# Nanobody substitutions against a RelE/StbE family toxin

The target is a bacterial type II toxin-antitoxin system mRNA interferase toxin of the RelE/StbE family.

Target sequence: MLKIRYSSRFKKDFKAIVKRGYDVKLLEEVLNLLVQEKVLPQKYLDHPLTGNYAGHRECHITPDWLLIYKIEGDILILSLTRTGTHSDLY

Starting nanobody (VHH), numbered sequentially along the chain: DVQLVESGGGLVQPGGSLRLSCAASGDIDDIYRMGWYRQAPGKQRELVATIITNGKTDYADSVKGRFTISRDNAKNTVYLQMNSLRPEDTAVYYCNAFVFARDGSLGKYWGQGTLVTVSS

In silico complex, binder last:
Amino acid sequence: MLKIRYSSRFKKDFKAIVKRGYDVKLLEEVLNLLVQEKVLPQKYLDHPLTGNYAGHRECHITPDWLLIYKIEGDILILSLTRTGTHSDLY
Amino acid sequence: DVQLVESGGGLVQPGGSLRLSCAASGDIDDIYRMGWYRQAPGKQRELVATIITNGKTDYADSVKGRFTISRDNAKNTVYLQMNSLRPEDTAVYYCNAFVFARDGSLGKYWGQGTLVTVSS
């Protein structure tokens, strides 16, 4: 089971989505799957990223709510990099 | 590291009240969610109530209207006021927290539990 690390920017992103009233239980569901290294259901549209986020993945907690993360399986770490809407992140 | 310490459990008659407390301490940056779960003998651990940093609460249907969760952010402490207690509320009650720790980890922590017995 992976250990979760967060960036300071992720924590700021997280506080913003909580203030907007997003359902944090939906994020927890995705994190529970990711720490077990389970394949995410297709509805999460999980995919690798390139460019500035090479080595990272992105999934859709909801259609408009994204999570950018990285798995470092050799050290059993799930890194949370960013979260928020497409316009927050891009 | 982070520690959760529960208190307030005990024996109470049906219809009575108890107030549980859970204090979080240690290397805490922020606690985004605290809650109470319970486990009766022979049953799975079940959610009772949660509270997030903005004060929003959620309750299991079986306790709505009887139990109230509240939080003292200055003390990193969560409370569960349990009123109109019933024999089926008998269980070990566990505090749970999701914590942004200062070492950069996000983790789920559990207390050791406090026993609540509702019996004549």

All structures and binding outcomes here come from computation, not measurement.

## Step 1: D58T and L106V

With D58T in CDR2 and L106V in CDR3, the binder is predicted to associate far less readily than the starting design, which remains the working design. T58 loses the aspartate's salt bridge to target K25. V106 keeps the leucine's backbone hydrogen bond and packing with target I4 and adds target Y6, but binder Y32 loses its hydrogen bond to target E28. This step cannot separate the two substitutions.

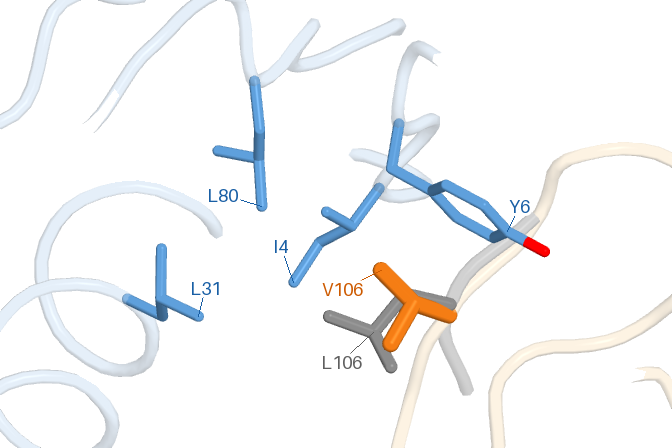
L106V beside target I4, Y6, L31 and L80, with the old side chain gray, the new one orange and target residues blue. Each close-up shows one of several predicted models, with close polar atoms joined by dashes; the text counts only contacts that most of the models share.

## Step 2: Y32R and G104L

Under Y32R in CDR1 and G104L in CDR3, predicted affinity drops sharply. Originally, Y32 rests against target F14 and hydrogen-bonds to E28, while G104 pairs backbone to backbone with target Y6. The variant has no reliable modelled placement, so its contacts are unknown. Losing an aromatic ring or crowding the backbone pairing could each be responsible.

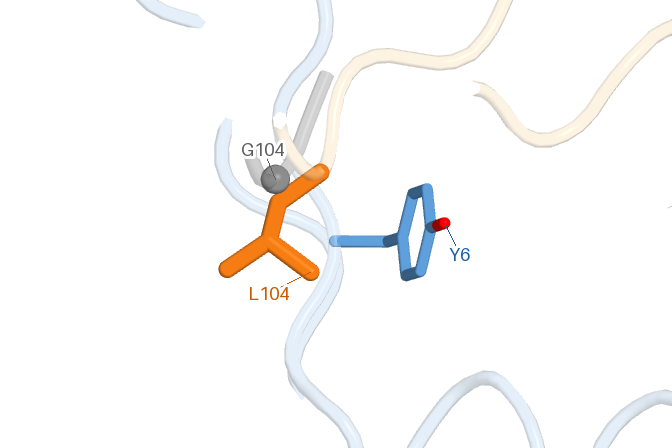
G104L next to target Y6.

## Step 3: D29Q

Our model suggests that D29Q in CDR1 has little effect on recognition, and it is not kept. D29 hydrogen-bonds to target Y6 and forms a salt bridge with K11, whereas neutral Q29 simply lies against K11. The charge pair appears dispensable, perhaps because water competes for it.

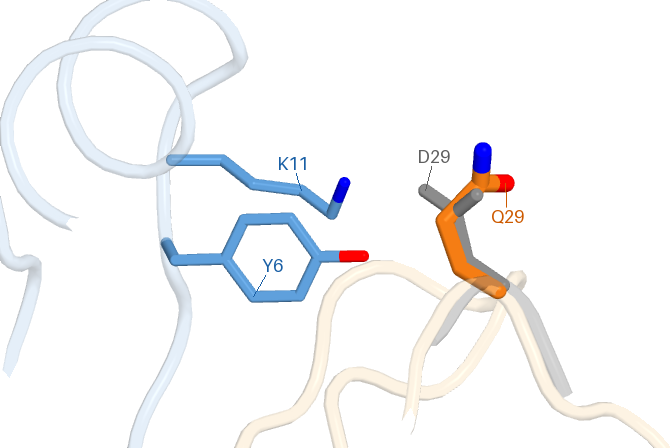
D29Q with target Y6 and K11.

## Step 4: F98Y and F100R

Benchmarked against the working design, the CDR3 pair F98Y and F100R ranks far lower for predicted binding. F98 lies against target E28, and F100 nestles among target Y6, F10, K11 and F14. No dependable pose emerges for the variant. A positive charge seems ill suited to that largely aromatic patch, though neither substitution is tested alone.

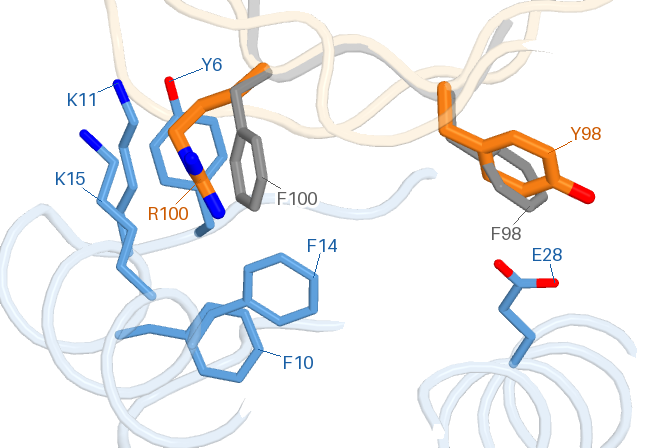
F100R and F98Y laid onto the earlier design's pose, with target Y6, F10, K11, F14, K15 and E28.

## Step 5: N54W and L106F

N54W in CDR2 with L106F is predicted to bring no real change, so the working design stands. N54 only grazes target V18, while W54 rests on both K15 and V18. F106 keeps the contacts with target I4 and reaches Y6, F10, F14 and L80. Binder K108 gains a salt bridge to target E28 as Y32 loses its hydrogen bond there. More hydrophobic contact does not automatically mean a better prediction.

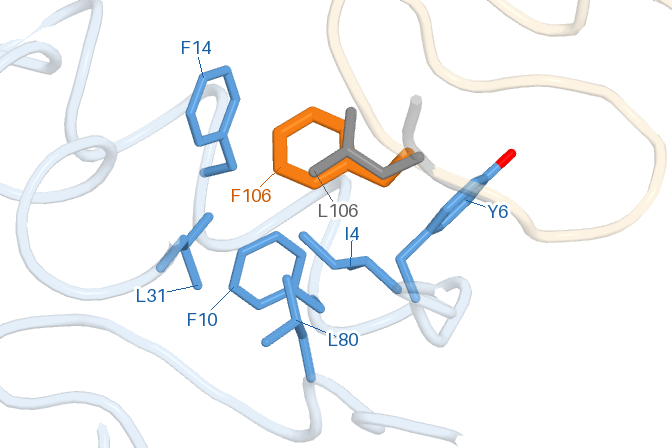
L106F among target I4, Y6, F10, F14, L31 and L80.

## Step 6: Y32L and L106Y

The predicted binding outcome for Y32L with L106Y is a large loss. L32 still touches target F14 but has no hydroxyl to offer E28. Y106 keeps the contacts with target I4 and adds Y6 and L31, bringing a polar group into mostly nonpolar surroundings. Either change could account for the loss.

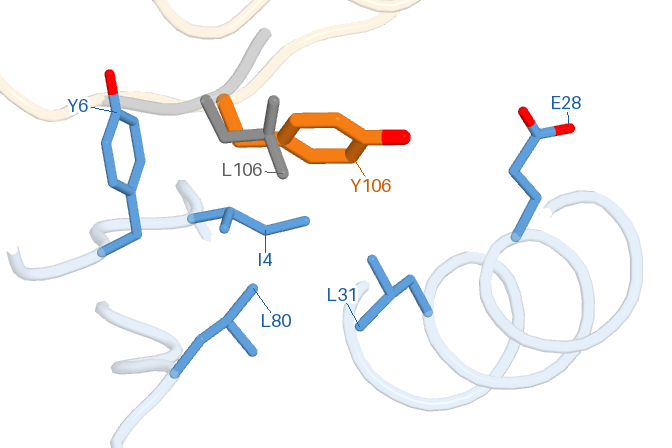
L106Y with target I4, Y6, E28, L31 and L80.

## Step 7: F100W

The F100W variant is expected to associate far less readily than the working design. Phenylalanine fits among target Y6, F10, K11 and F14, but with tryptophan the model cannot settle on a pose. Both are aromatic, so the likely difficulty is the size or shape of the indole.

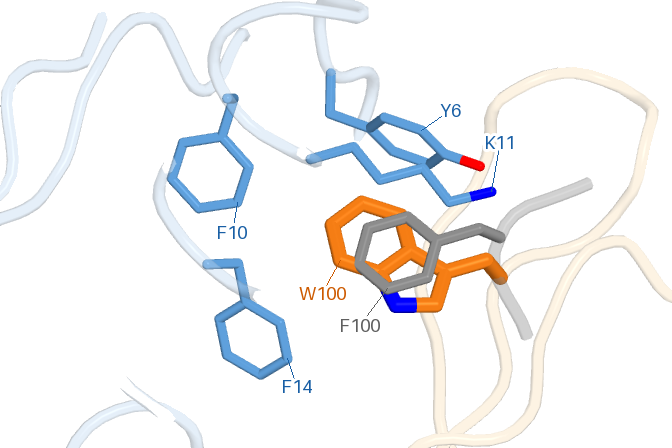
F100W with target Y6, F10, K11 and F14.

## Step 8: D29H

Under D29H, computed affinity hardly moves, and D29 stays. Histidine preserves the hydrogen bond to target Y6 and trades the K11 salt bridge for packing against that lysine. As with glutamine, this suggests that position 29 needs no negative charge.

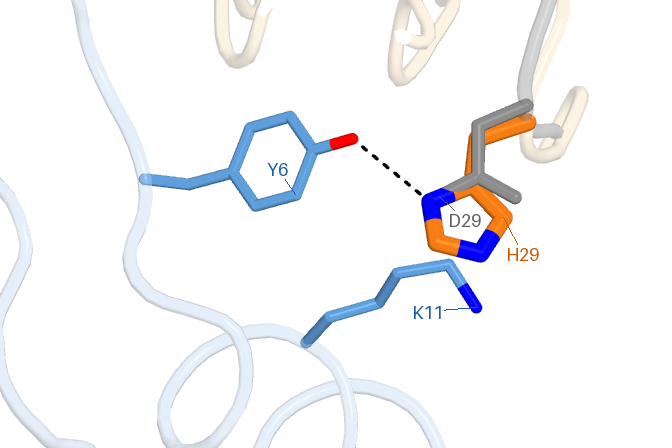
D29H beside target Y6 and K11.

## Step 9: R33I and K56R

Our model suggests that R33I in CDR1 with K56R in CDR2 leaves recognition about the same, so the pair is set aside. Position 33 exchanges a salt bridge with target E28 for nonpolar contact with F14, V18 and V24. K56 has no stable partner, whereas R56 hydrogen-bonds to the backbone of target V18 and K19. At target E28, binder K108 gains a salt bridge and Y32 loses its hydrogen bond. These gains and losses may cancel.

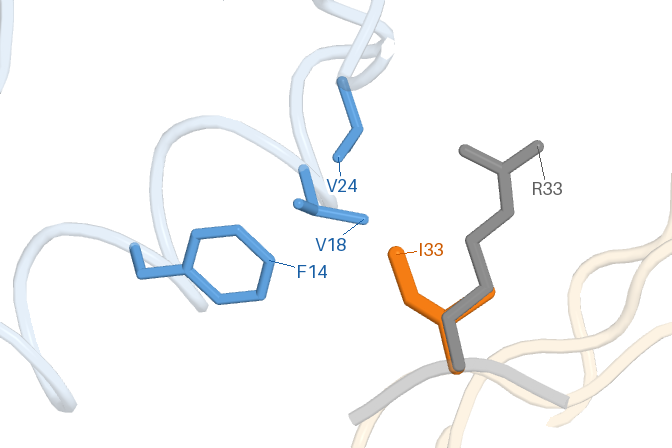
R33I with target F14, V18 and V24, the old binder laid onto the new pose.

## Step 10: L106K

Against the working design, L106K ranks far lower for predicted binding. Leucine lies against target I4 and pairs with its backbone, while the lysine variant yields no trustworthy pose. A charge is probably costly in this hydrophobic part of the target.

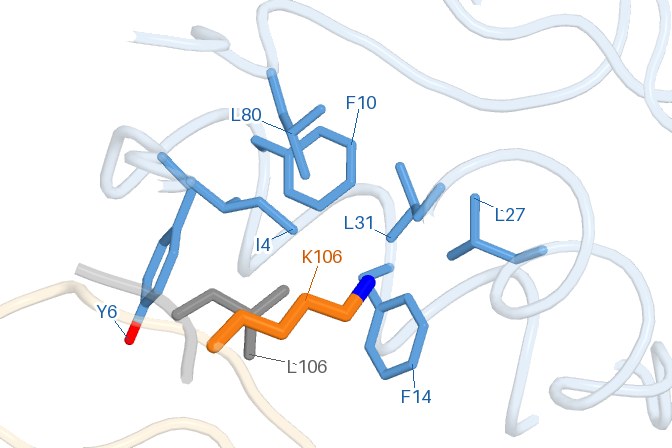
L106K among target I4, Y6, F10, F14, L27, L31 and L80.

## Step 11: K56R and A101G

K56R with A101G in CDR3 is a predicted improvement, and this variant becomes the working design. Unlike the lysine, R56 settles against G21 in a target loop. G101 keeps the alanine's backbone hydrogen bond to target Y6, although binder D29 loses its bond to Y6 and D30 its packing on target K11. Arginine may add a foothold, and glycine may ease the CDR3 backbone into place. Neither can take the credit alone, and K56R brings no net gain alongside R33I in step 9.

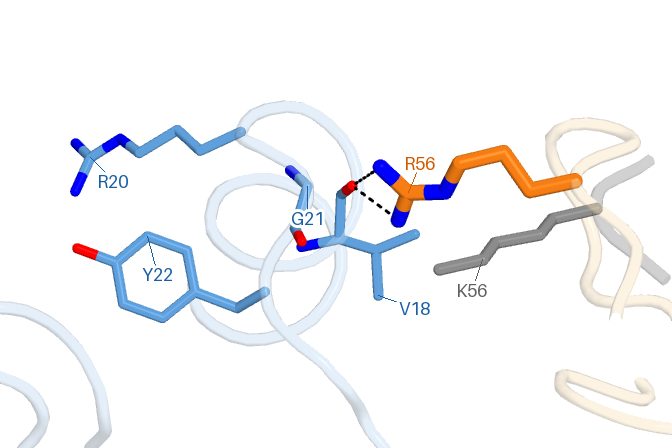
K56R near target V18, R20, G21 and Y22.

## Step 12: F98H

The predicted binding outcome for F98H is a gain, so it joins K56R and A101G in the working design. Histidine lies against target E28 as phenylalanine does, and also hydrogen-bonds to it. A ring that can donate a hydrogen bond plausibly suits a carboxylate better than a nonpolar one. The binder's D29 and D30 also recover the contacts lost in step 11.

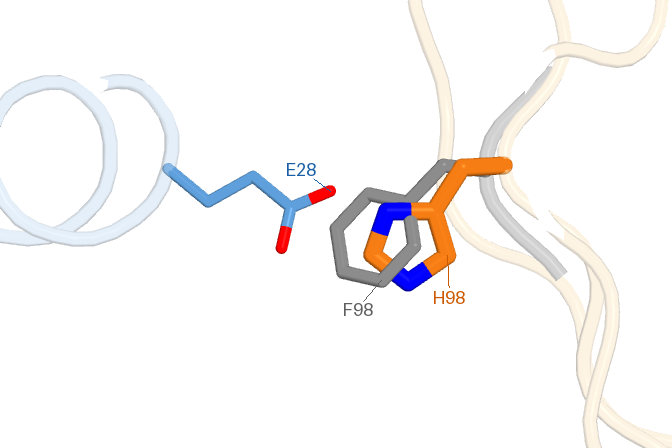
F98H beside target E28.

## Step 13: L106V

With L106V alone, the binder is predicted to associate far less readily than the working design. Valine again holds the contacts with target I4 and adds Y6, while binder Y32 stops packing against target E28. These small shifts do not explain so large a loss. The shorter, beta-branched side chain may fill the site poorly, which could also account for step 1 without any cost from D58T.

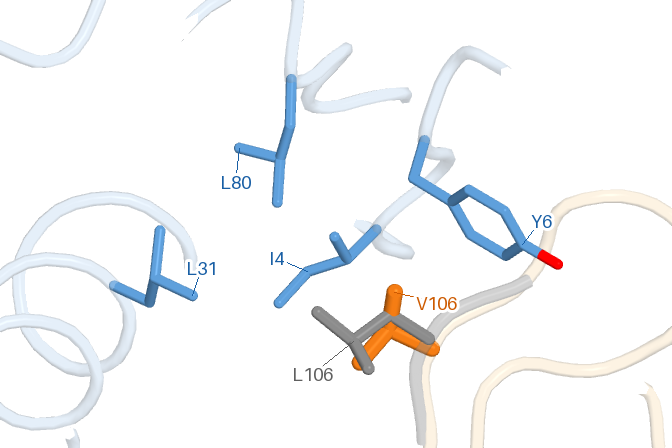
L106V with target I4, Y6, L31 and L80.

## Step 14: Y32G and F100W

Under Y32G and F100W, expected affinity falls steeply. In the working design, Y32 contacts target F14, V24 and E28, and F100 occupies the aromatic patch. The variant docks differently: G32 merely brushes target G73, D74 and L76, while W100 rests on target K3 and I77 and hydrogen-bonds to the I75 backbone. Altering both rings apparently leaves too little to hold the original pose.

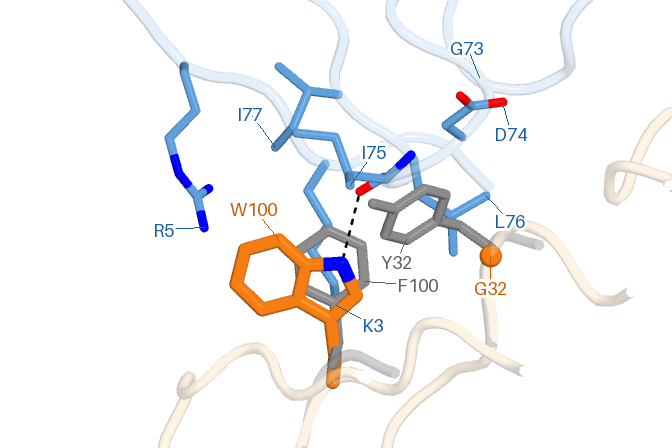
F100W and Y32G with target K3, R5 and G73 to I77, the old binder laid onto the new pose.

## Step 15: G104Q and S105G

Our model suggests that the CDR3 pair G104Q and S105G severely hinders recognition. G104 pairs with the backbone of target Y6, and S105 makes only glancing contact with target I4, R5 and Y6. The variant cannot be placed with confidence. As in step 2, a side chain at 104 is a suspect, though the added flexibility at 105 may matter too.

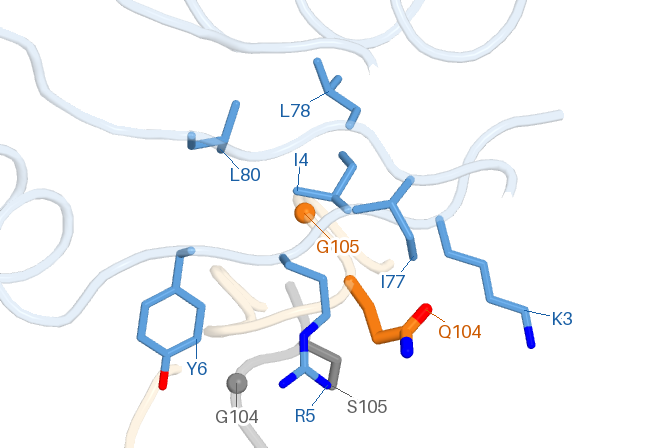
G104Q and S105G laid onto the earlier design's pose, with target K3 to Y6, I77, L78 and L80.

## Step 16: G104T

Compared with the working design, G104T ranks far lower for predicted binding. Threonine retains the backbone bond to target Y6 and adds packing there. However, binder D29 and Y32 lose their hydrogen bonds to target Y6 and E28, and D30 swaps packing on target K11 for a salt bridge. Together with the leucine and glutamine variants, this suggests the loop needs glycine's small size or backbone freedom.

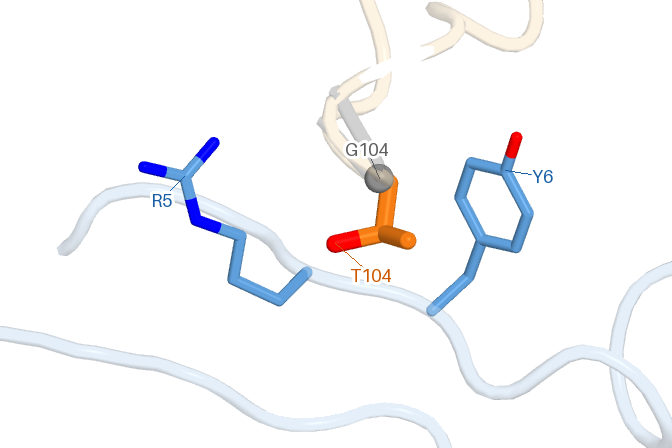
G104T beside target R5 and Y6.

## Step 17: F100W

F100W, now on the design carrying K56R, F98H and A101G, is a predicted regression, though milder than in step 7. W100 touches the same target residues as phenylalanine: Y6, F10, K11 and F14. Around it, binder D29 loses its bond to target Y6, D30 its packing on target K11, and N54 its bond to the target V18 backbone. The larger ring seems to fit at its neighbours' expense.

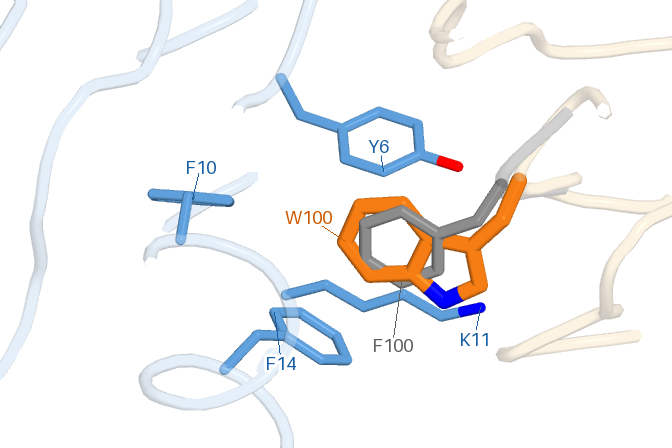
F100W among target Y6, F10, K11 and F14.

## Step 18: G101P

The predicted binding outcome for G101P is a heavy loss, and glycine stays. Both alanine and glycine hydrogen-bond to target Y6 through their backbone, but the proline variant has no credible pose. Proline lacks an amide hydrogen and restricts the backbone, either of which could disrupt this bond.

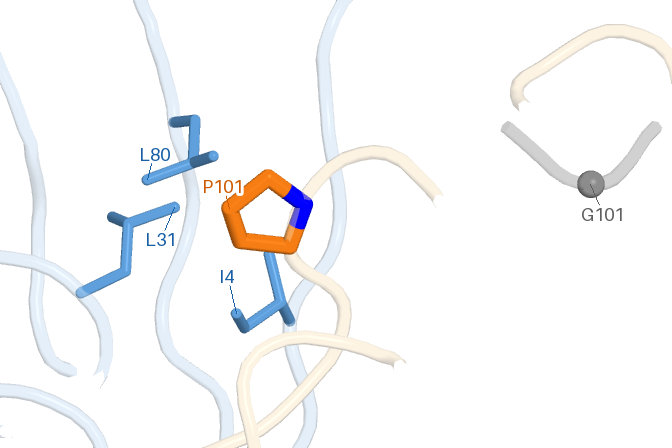
G101P laid onto the earlier design's pose, with target I4, L31 and L80.

## The best design

The best design is the one from step 12, with K56R, F98H and A101G. It is predicted to bind far better than the start, and its interface is modelled with confidence. In this model, R56 hydrogen-bonds to the backbone of target G21.

Final sequence: DVQLVESGGGLVQPGGSLRLSCAASGDIDDIYRMGWYRQAPGKQRELVATIITNGRTDYADSVKGRFTISRDNAKNTVYLQMNSLRPEDTAVYYCNAHVFGRDGSLGKYWGQGTLVTVSS

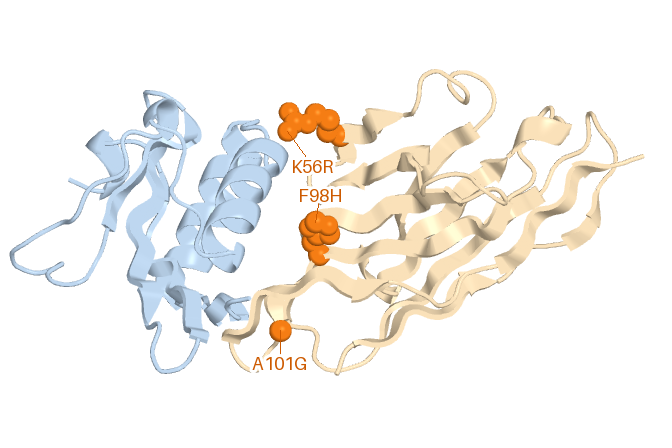
The whole final complex, with the target pale blue, the binder pale orange and side chains that differ from the start as orange spheres.

## What this target wants from a binder

The predictions favor a CDR3 whose backbone bonds to the target strand from I4 to Y6, through binder positions 101, 103, 104 and 106. That calls for glycine at 104 and a small residue at 101, avoiding proline.

Hydrophobic side chains appear to need a close fit. Phenylalanine is preferred at 100, against target Y6, F10, K11 and F14, and even tryptophan fares worse. Leucine suits 106, where phenylalanine is tolerated alongside N54W, but valine and lysine are best avoided.

At target E28, the predictions favor a hydrogen-bonding histidine at 98. Tyrosine at 32, spanning target F14, V24 and E28, is worth keeping, although it is only ever replaced alongside another substitution. Arginine at 56, reaching the target's G21 loop, is favored together with glycine at 101.

Position 29 is permissive, accepting aspartate, glutamine or histidine. Overall, the predictions favor preserving the backbone pairing and snug hydrophobic fit while matching polar partners around them, over simply adding bulk.